# Side-chain mutations in a nanobody modelled against a sensor histidine kinase

A protein surface built largely of β-strands poses an awkward chemical problem when its nonpolar side chains lie among charged ones. A binder must cover the former without burying the latter unpaired. The site examined here was of this kind, and belonged to a two-component sensor histidine kinase from Actinomycetes, possibly represented by a single domain. All structures and binding effects were model predictions, and experiments might show otherwise.

Target sequence: MRESLRTLNASPPALALGVALRADCSAFSDRTGIPAELVVLDQTPPELPSSRSEALVTAVREALLNVEKHAWASAVVVTVGRFGSSITVAVHDDGVGLGEQHRPGIGLTSTADALARLGGSLTVQSDTDGGTAWRARLPC

Starting nanobody sequence: QVQLQESGGGLVQAGGSLRLSCAASGNTSSIILMGWYRQAPGKEREFVAGIMGEFPEYADSVKGRFTISRDNAKNTVYLQMNSLKPEDTAVYYCAALASYEPQWYWGQGTQVTVSS

A model of the two together, with the target as the first chain:
């Protein structure tokens, strides 16, 4: 096995975003008691301007807030990686998924708008017997 | 522990098709992402396609030509590769990411060779 996840994508731009996301996972776990882990999926993400990094971090924070409020999850995984010409960050929980009363909050609507203005998107998928996956994507 | 078994590689003419399979066994309930990476001689391993939940992702070089799908009942993912080009020649590796102590698992790889 290669060294742990921290050595998979050690470029400066990936490290900076990864540092912020890892700090957010730790803060979430400290506050909620729910384990949360950052996993870096791609080896060499390109350098991102700060506005793009901030949009991705904001999307993760809003998704983690939704997990805290609604998911009844016992674990959370945040992934970050480059897929083609895009950077993707996803928050996956093992909770109850989205119910009938789900509607986007102001934070998620604002986040989706911010991502769209940068050429990206926010998508969500849930399963009736599994958790929720929130995916924020931005072009590099 | 997760084990991955790939199959379906081989030699094909340009413009042809192949379908790769990867069956996962072991603690498969912890798998949150499965996908395919490839490595051509002298090149770094690169992402090809992945699926998390029902969210597929594709490298730009294969989008529109390759399709990833998953059979949840068998914990198996497939990579349908159409309109193959010589630059698709590589060893294709199945990869899985488990959630409980996030860790990558890799198959042994299967050779795909596309002749012109």
């Amino acid at each position: 096995m290669r060294e742990s996840l921290r050595t998979l994508n050690a470029s400066p731009p990936a490290l900076a975003l990864g540092v912020a996301l890892r700090a957010d996972c730790s803060a979430f776990s400290d506050r909620t008691g729910i384990p949360a882990e950052l996993v870096v999926l791609d080896q060499t993400p390109p350098e991102l301007p700060s506005s793009r990094s901030e949009a991705l971090v904001t999307a993760v924070r809003e998704a983690l807030l939704n997990v805290e409020k609604h998911a009844w999850a016992s674990a959370v995984v945040v992934t970050v990686g480059r897929f083609g010409s895009s950077i993707t960050v996803a928050v996956h929980d093992d909770g109850v998924g989205l119910g009938e009363q789900h509607r986007p909050g102001i934070g998620l609507t604002s986040t989706a708008d911010a991502l769209a203005r940068l050429g990206g998107s926010l998508t969500v998928q849930s399963d009736t017997d599994g958790g929720t996956a929130w995916r924020a994507r931005l072009p590099c | 522990q997760v084990q991955l078994q790939e199959s379906g590689g081989g030699l094909v003419q340009a413009g042809g098709s192949l379908r790769l399979s990867c069956a996962a066994s072991g603690n498969t309930s912890s798998i949150i992402l499965m996908g395919w990476y490839r490595q051509a001689p002298g090149k770094e391993r690169e992402f090809v396609a992945g699926i998390m939940g029902e969210f597929p992702e594709y490298a730009d070089s294969v989008k529109g030509r390759f399709t990833i799908s998953r059979d949840n009942a068998k914990n198996t993912v497939y990579l349908q590769m159409n309109s193959l080009k010589p630059e698709d020649t590589a060893v294709y590796y199945c990869a899985a990411l488990a959630s409980y102590e996030p860790q990558w698992y890799w198959g042994q790889g299967t050779q795909v060779t596309v002749s012109s």

Residues were numbered sequentially along each chain, not by an antibody scheme. In the starting model, the nanobody's CDR1 lay against target V77 and H92, its CDR2 against Q125, R135 and R137, and its CDR3 against E37, V39 and L41. Framework residues also reached target L41, F83, G84 and S85. Each variant carried one mutation and was compared with the current lead, initially the starting design.

## S99->D

Binder S99, in CDR3, only grazed target V77. What S99->D did to predicted binding was weaken it, and the starting design remained the lead. The variant could not be placed confidently on the target. A carboxylate is costly to strip of water, and the nonpolar valine probably offered nothing in return.

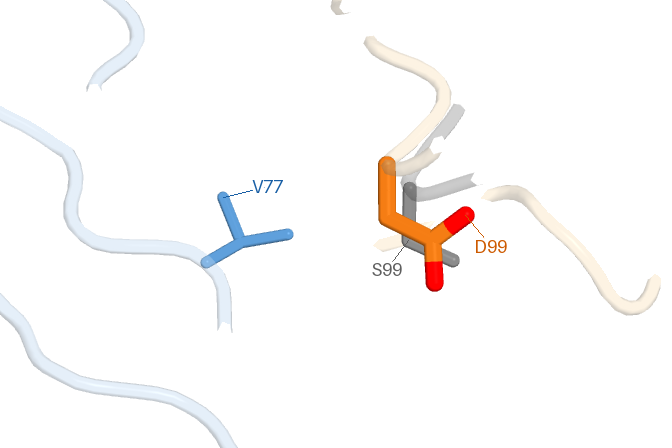
S99->D beside target V77, with the variant overlaid on the earlier pose, the old side chain gray, the new one orange and target residues blue. Only one of the repeated predictions is pictured each time, with dashes for its possible hydrogen bonds; the text follows the consensus of the predictions, so the two can differ.

## F55->Y

In CDR2, F55 rested on target V124, Q125, A133 and R135, and made a backbone hydrogen bond to Q125. The F55->Y variant showed reduced predicted binding and was set aside. No reliable pose emerged. Since tyrosine adds only a hydroxyl, the ring's position may have lacked the room or the polar partner for it.

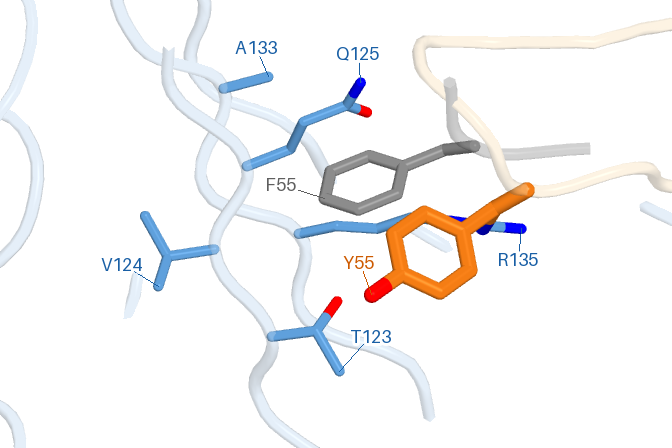
F55->Y with target T123, V124, Q125, A133 and R135.

## P102->A

CDR3 residue P102 packed against target E37 and V39. Once P102->A was introduced, the nanobody became a tighter binder in the model, and this variant became the current lead. Alanine retained only the E37 contact, but binder W104 now reached V39. In CDR2, F55 lost target V124 and P56 lost its backbone hydrogen bond to R135. Removing the proline ring may have let CDR3 settle with its tryptophan over the valine.

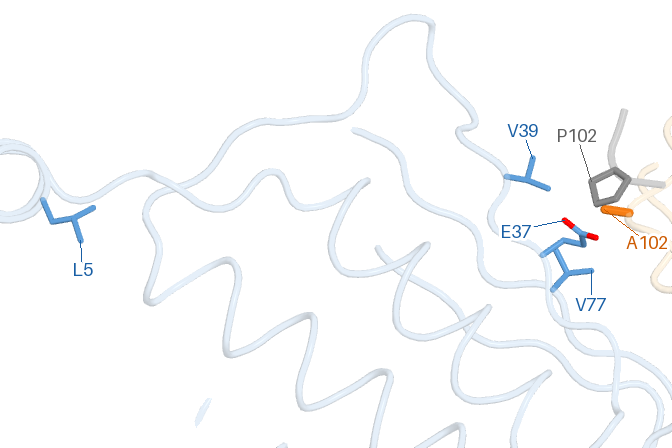
P102->A with target L5, E37, V39 and V77.

## S29->K

S29, in CDR1, had no persistent contact with the target. When S29->K was introduced, predicted binding held about steady, and the lead was retained. The lysine brushed target D129 without forming a salt bridge. Opposite charges that meet loosely in water often contribute little, as seemed to be the case here.

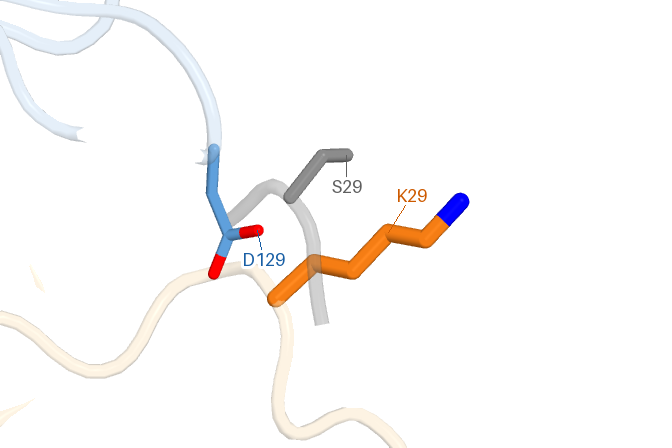
S29->K near target D129.

## Y100->M

CDR3 residue Y100 made only marginal contact with target A75. With Y100->M, predicted binding worsened, and the mutation was dropped. Methionine actually packed more closely on A75, so the contacts did not explain the loss. Tyrosine may have helped to maintain the loop's shape.

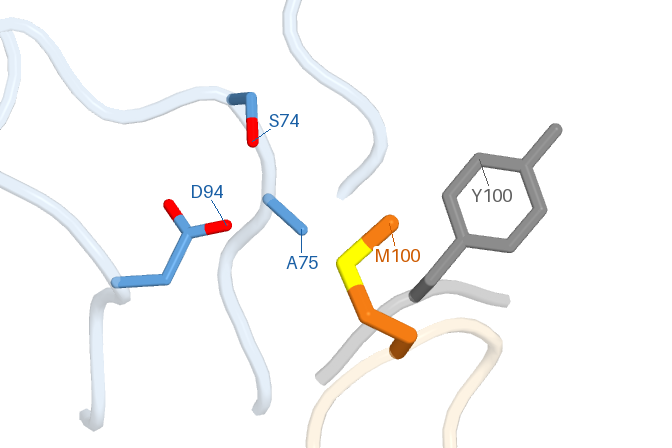
Y100->M with target S74, A75 and D94.

## Y58->F

Y58, in CDR2, lay just within reach of target F83. What Y58->F did to computed binding was leave it essentially as it was, so the lead stood. Phenylalanine kept the same faint contact, and binder M52 gained one with target H92. The hydroxyl appeared to matter little at this peripheral position.

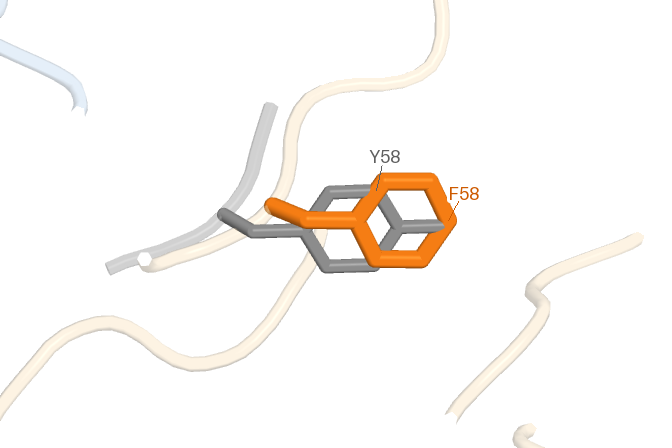
Y58->F, with no target residue near enough to be drawn.

## Y100->W

This variant returned to Y100 and its light contact with target A75. Y100->W showed greatly reduced predicted binding and was not kept. Tryptophan likewise only grazed A75, while binder M52 lost its packing on target A90. These changes hardly accounted for so large an effect. Together with the methionine result, they suggested that tyrosine's particular shape or hydroxyl mattered more than hydrophobic bulk.

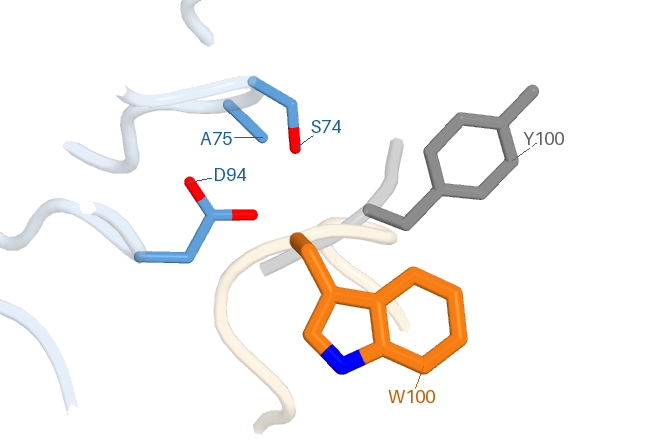
Y100->W with target S74, A75 and D94.

## E57->D

In the current lead, CDR2 residue E57 formed salt bridges with target R135 and R137, hydrogen-bonded to T88 and packed on F83. Once E57->D was introduced, the nanobody was predicted to be a far weaker binder, and glutamate was retained. The model found no dependable pose. Aspartate keeps the charge but is shorter by a methylene, so reach was probably essential to engaging these partners together.

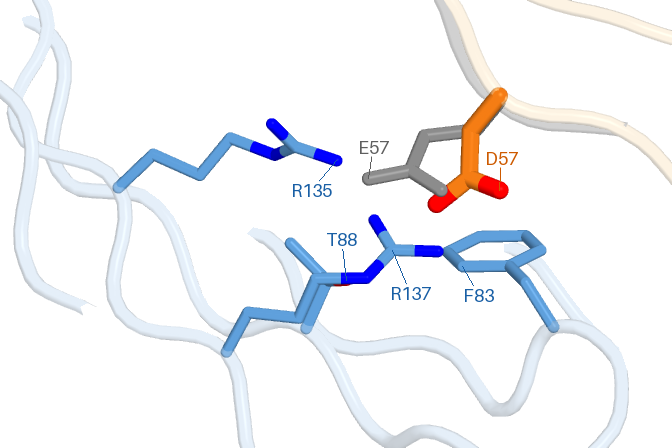
E57->D overlaid on the earlier pose, with target F83, T88, R135 and R137.

## F55->G

The F55 ring now lay against target T123, Q125 and R135. Introducing F55->G gave looser predicted binding, and the lead was unchanged. Glycine made no lasting contact, and binder E57 lost both its hydrogen bond to T88 and its salt bridge to R135. Binder M52 exchanged target A90 for L41 and a backbone hydrogen bond to R135. The ring apparently supplied packing of its own and also helped to position the nearby glutamate.

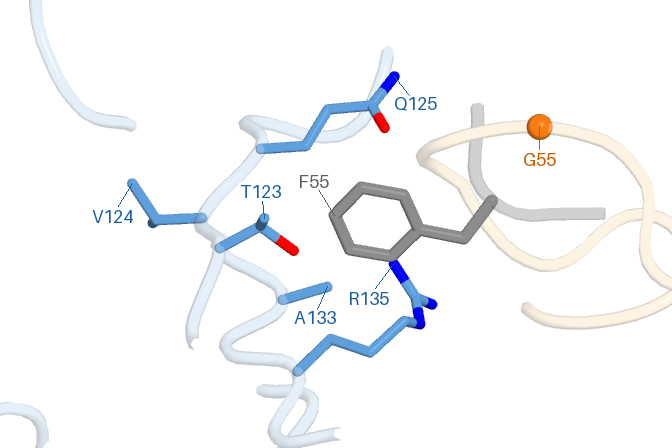
F55->G with target T123, V124, Q125, A133 and R135.

## P56->G

CDR2 residue P56 scarcely touched target R135. With P56->G, modelled binding worsened, so proline stayed. Glycine made a backbone hydrogen bond to R135, but the pose shifted. Binder I32, L33 and M52 lost their packing on target H92, L41 and A90, respectively, while F47 gained L41 and M52 gained V77 and H92. Proline's rigidity may have been worth more than the added hydrogen bond.

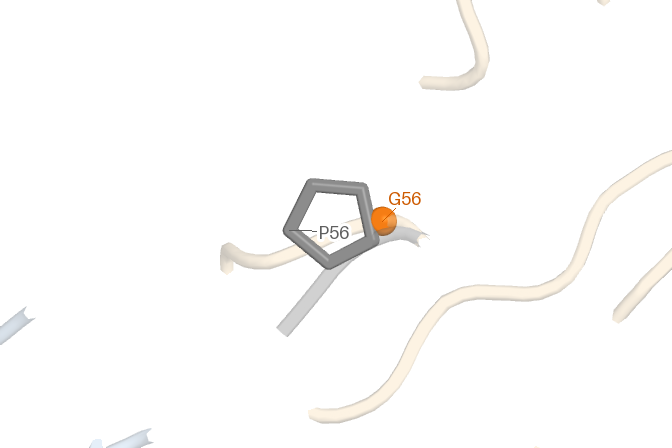
P56->G with the previous binder overlaid on the new pose and no target residue near enough to be drawn.

## A98->H

A98, in CDR3, was in slight contact with target V77. What A98->H did to predicted binding was weaken it, and it was discarded. Histidine found no steady partner, and the nanobody moved on the target. Binder F47 replaced L33 against target L41, Y37 lost its hydrogen bond to the L41 backbone, and M52 left A90. The imidazole was probably too bulky for the original arrangement.

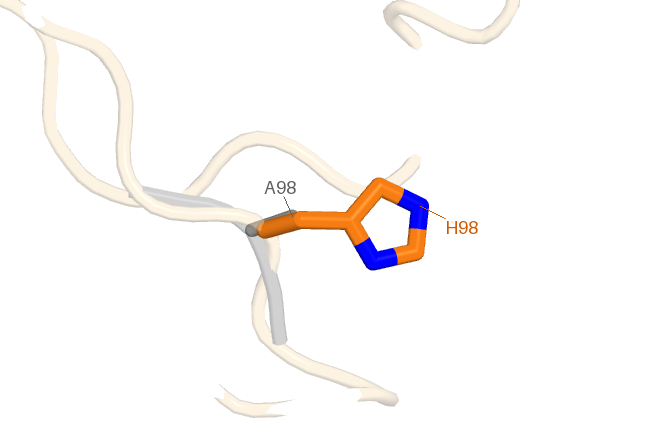
A98->H with the previous binder overlaid on the new pose and no target residue near enough to be drawn.

## S29->H

The next mutation again replaced S29, which stood clear of the target. The S29->H variant showed roughly unchanged predicted binding and was not adopted. Histidine made no steady contact either, although binder M52 moved from target A90 to H92. As with lysine, the side chain seemed too peripheral to matter.

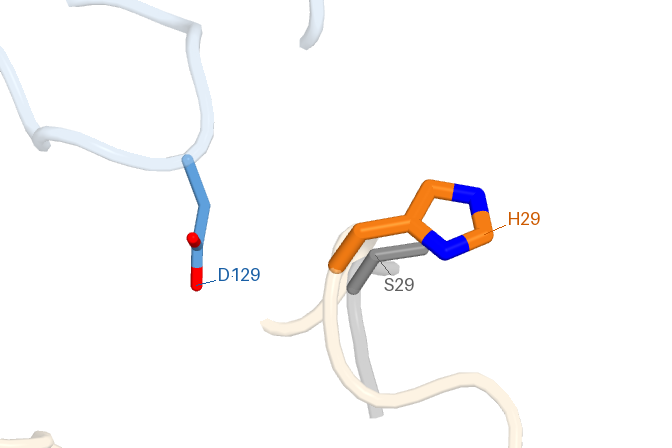
S29->H near target D129.

## I32->S

CDR1 residue I32 packed on target V77 and H92. Once I32->S was introduced, the nanobody became a much weaker binder in the model, and the lead was kept. No pose could be assigned with confidence. Serine is both smaller and more polar, and this variant alone could not separate the two effects, but a hydroxyl buried beside valine was a plausible liability.

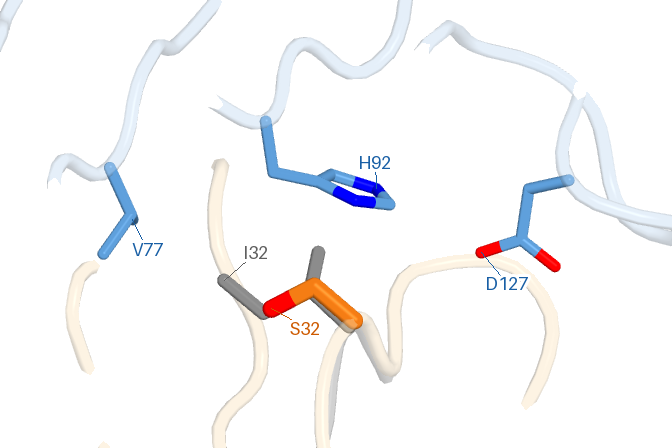
I32->S overlaid on the earlier pose, with target V77, H92 and D127.

## E54->I

E54, in CDR2, packed on target Q125 and hydrogen-bonded to it through both backbone and side chain. When E54->I was introduced, computed binding stayed about level, and the mutation was not carried forward. Isoleucine kept the packing but lost the hydrogen bonds, while binder K63 no longer sat near the like charge of target R137. Either these changes offset one another or the hydrogen bonds had contributed little.

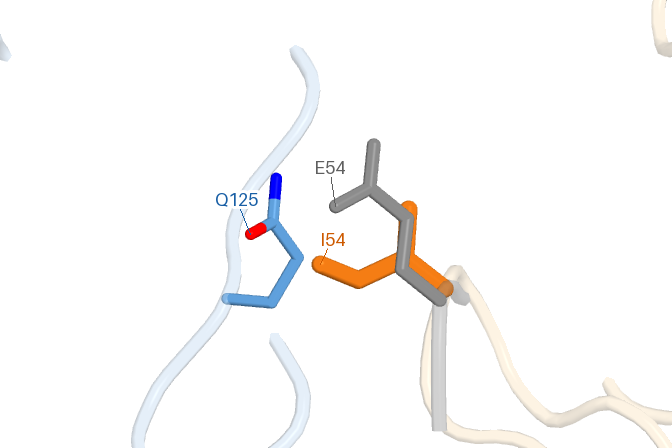
E54->I beside target Q125.

## I32->A

Another variant altered I32, still packed against target V77 and H92. With I32->A, predicted binding improved, and this became the current lead. Alanine kept the H92 contact and gave up V77, while binder S99 gained a hydrogen bond to H92. The smaller side chain may have allowed CDR3 a closer approach. The contrast with serine suggested that polarity, rather than lost bulk, had been the earlier difficulty.

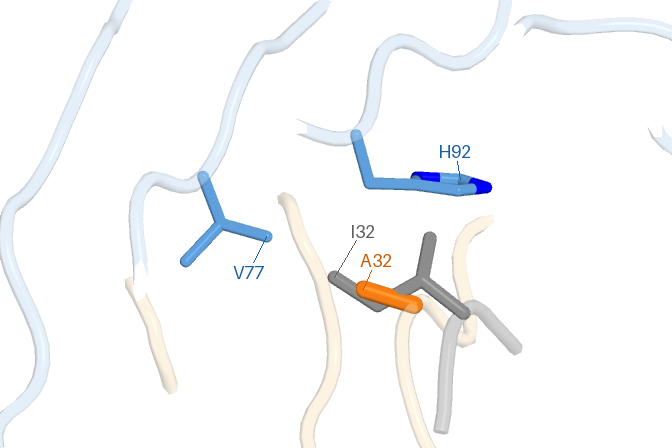
I32->A with target V77 and H92.

## F55->P

In the new lead, F55 covered target T123, V124, Q125, A133, W134 and R135. What F55->P did to predicted binding was weaken it severely, so phenylalanine remained. The variant had no trustworthy pose. Proline removed the aromatic surface and, directly before binder P56, probably distorted the loop as well. Neither a larger, a smaller nor a more constrained residue had matched phenylalanine.

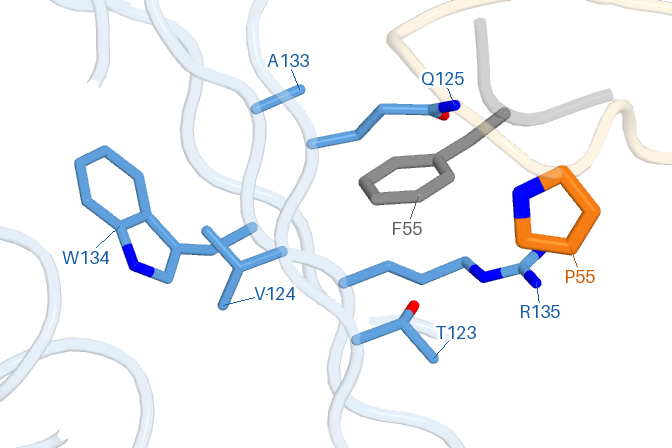
F55->P overlaid on the earlier pose, with target T123, V124, Q125, A133, W134 and R135.

## S99->I

By this stage, binder S99 was hydrogen-bonded to target H92. The S99->I variant showed improved predicted binding and became the current lead. Isoleucine gave up the hydrogen bond but packed against target A75, V76, V77, H92, D93 and D94. Its branched hydrocarbon seemed to fill space that serine had left open, including surface on V77 that binder position 32 no longer covered. A preference for nonpolar packing would also explain the aspartate result, although that was obtained in the starting design.

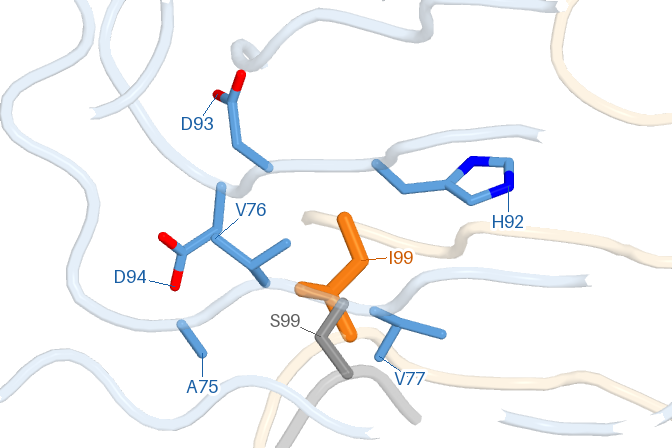
S99->I with target A75, V76, V77, H92, D93 and D94.

## W104->L

CDR3 residue W104 spanned target V39 and L41. Once W104->L was introduced, the nanobody was expected to be a weaker binder, and the mutation was not retained. Leucine reached only L41, which binder M52 no longer touched. New packing of binder L97 on target V77, and of Y100 on D94, did not compensate. The breadth of the indole was probably needed to cover both aliphatic side chains.

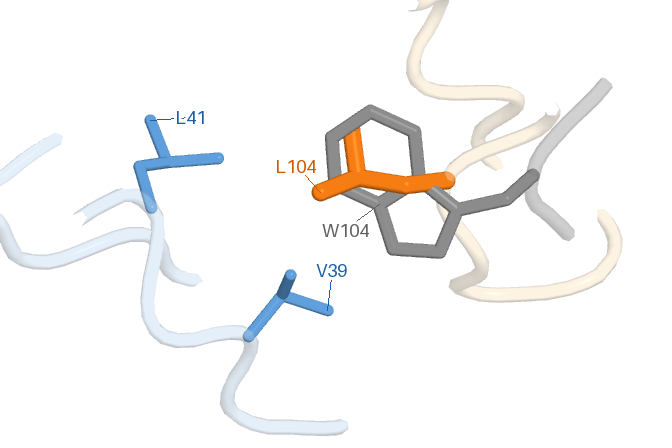
W104->L with target V39 and L41.

## The resulting design

The best design combined P102->A, I32->A and S99->I. It was predicted to bind far better than the starting nanobody, and its interface was modelled with confidence.

Final nanobody sequence: QVQLQESGGGLVQAGGSLRLSCAASGNTSSIALMGWYRQAPGKEREFVAGIMGEFPEYADSVKGRFTISRDNAKNTVYLQMNSLKPEDTAVYYCAALAIYEAQWYWGQGTQVTVSS

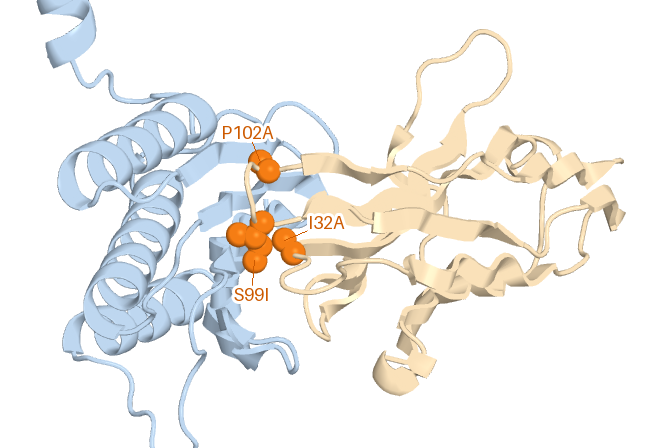
The whole final complex, with the target pale blue, the binder pale orange and the side chains that differ from the start as orange spheres.

## What the predictions favored at this site

The predictions favored nonpolar side chains of well-matched size over the target's hydrophobic surface. Binder position 99 did best with isoleucine against target A75 to V77 and H92 to D94, and position 104 with tryptophan across V39 and L41. Alanine was preferred at 32 and 102, apparently because it let other residues approach the target. Around target Q125, R135 and R137, the model favored phenylalanine at binder position 55, a rigid proline at 56 and the full length of glutamate at 57. Binder L33, Y37, F47, M52, D60 and L97 also made contacts in the final model, but were never mutated.

The model disfavored aspartate at binder position 99 and serine at 32, both near target V77, as well as added bulk at 98 and either replacement of Y100. Positions 29, 54 and 58 tolerated the mutations tried, without predicted benefit. Seemingly conservative changes at the centre of the interface were a particular hazard, since one added hydroxyl at 55 or one missing methylene at 57 was enough to weaken predicted binding.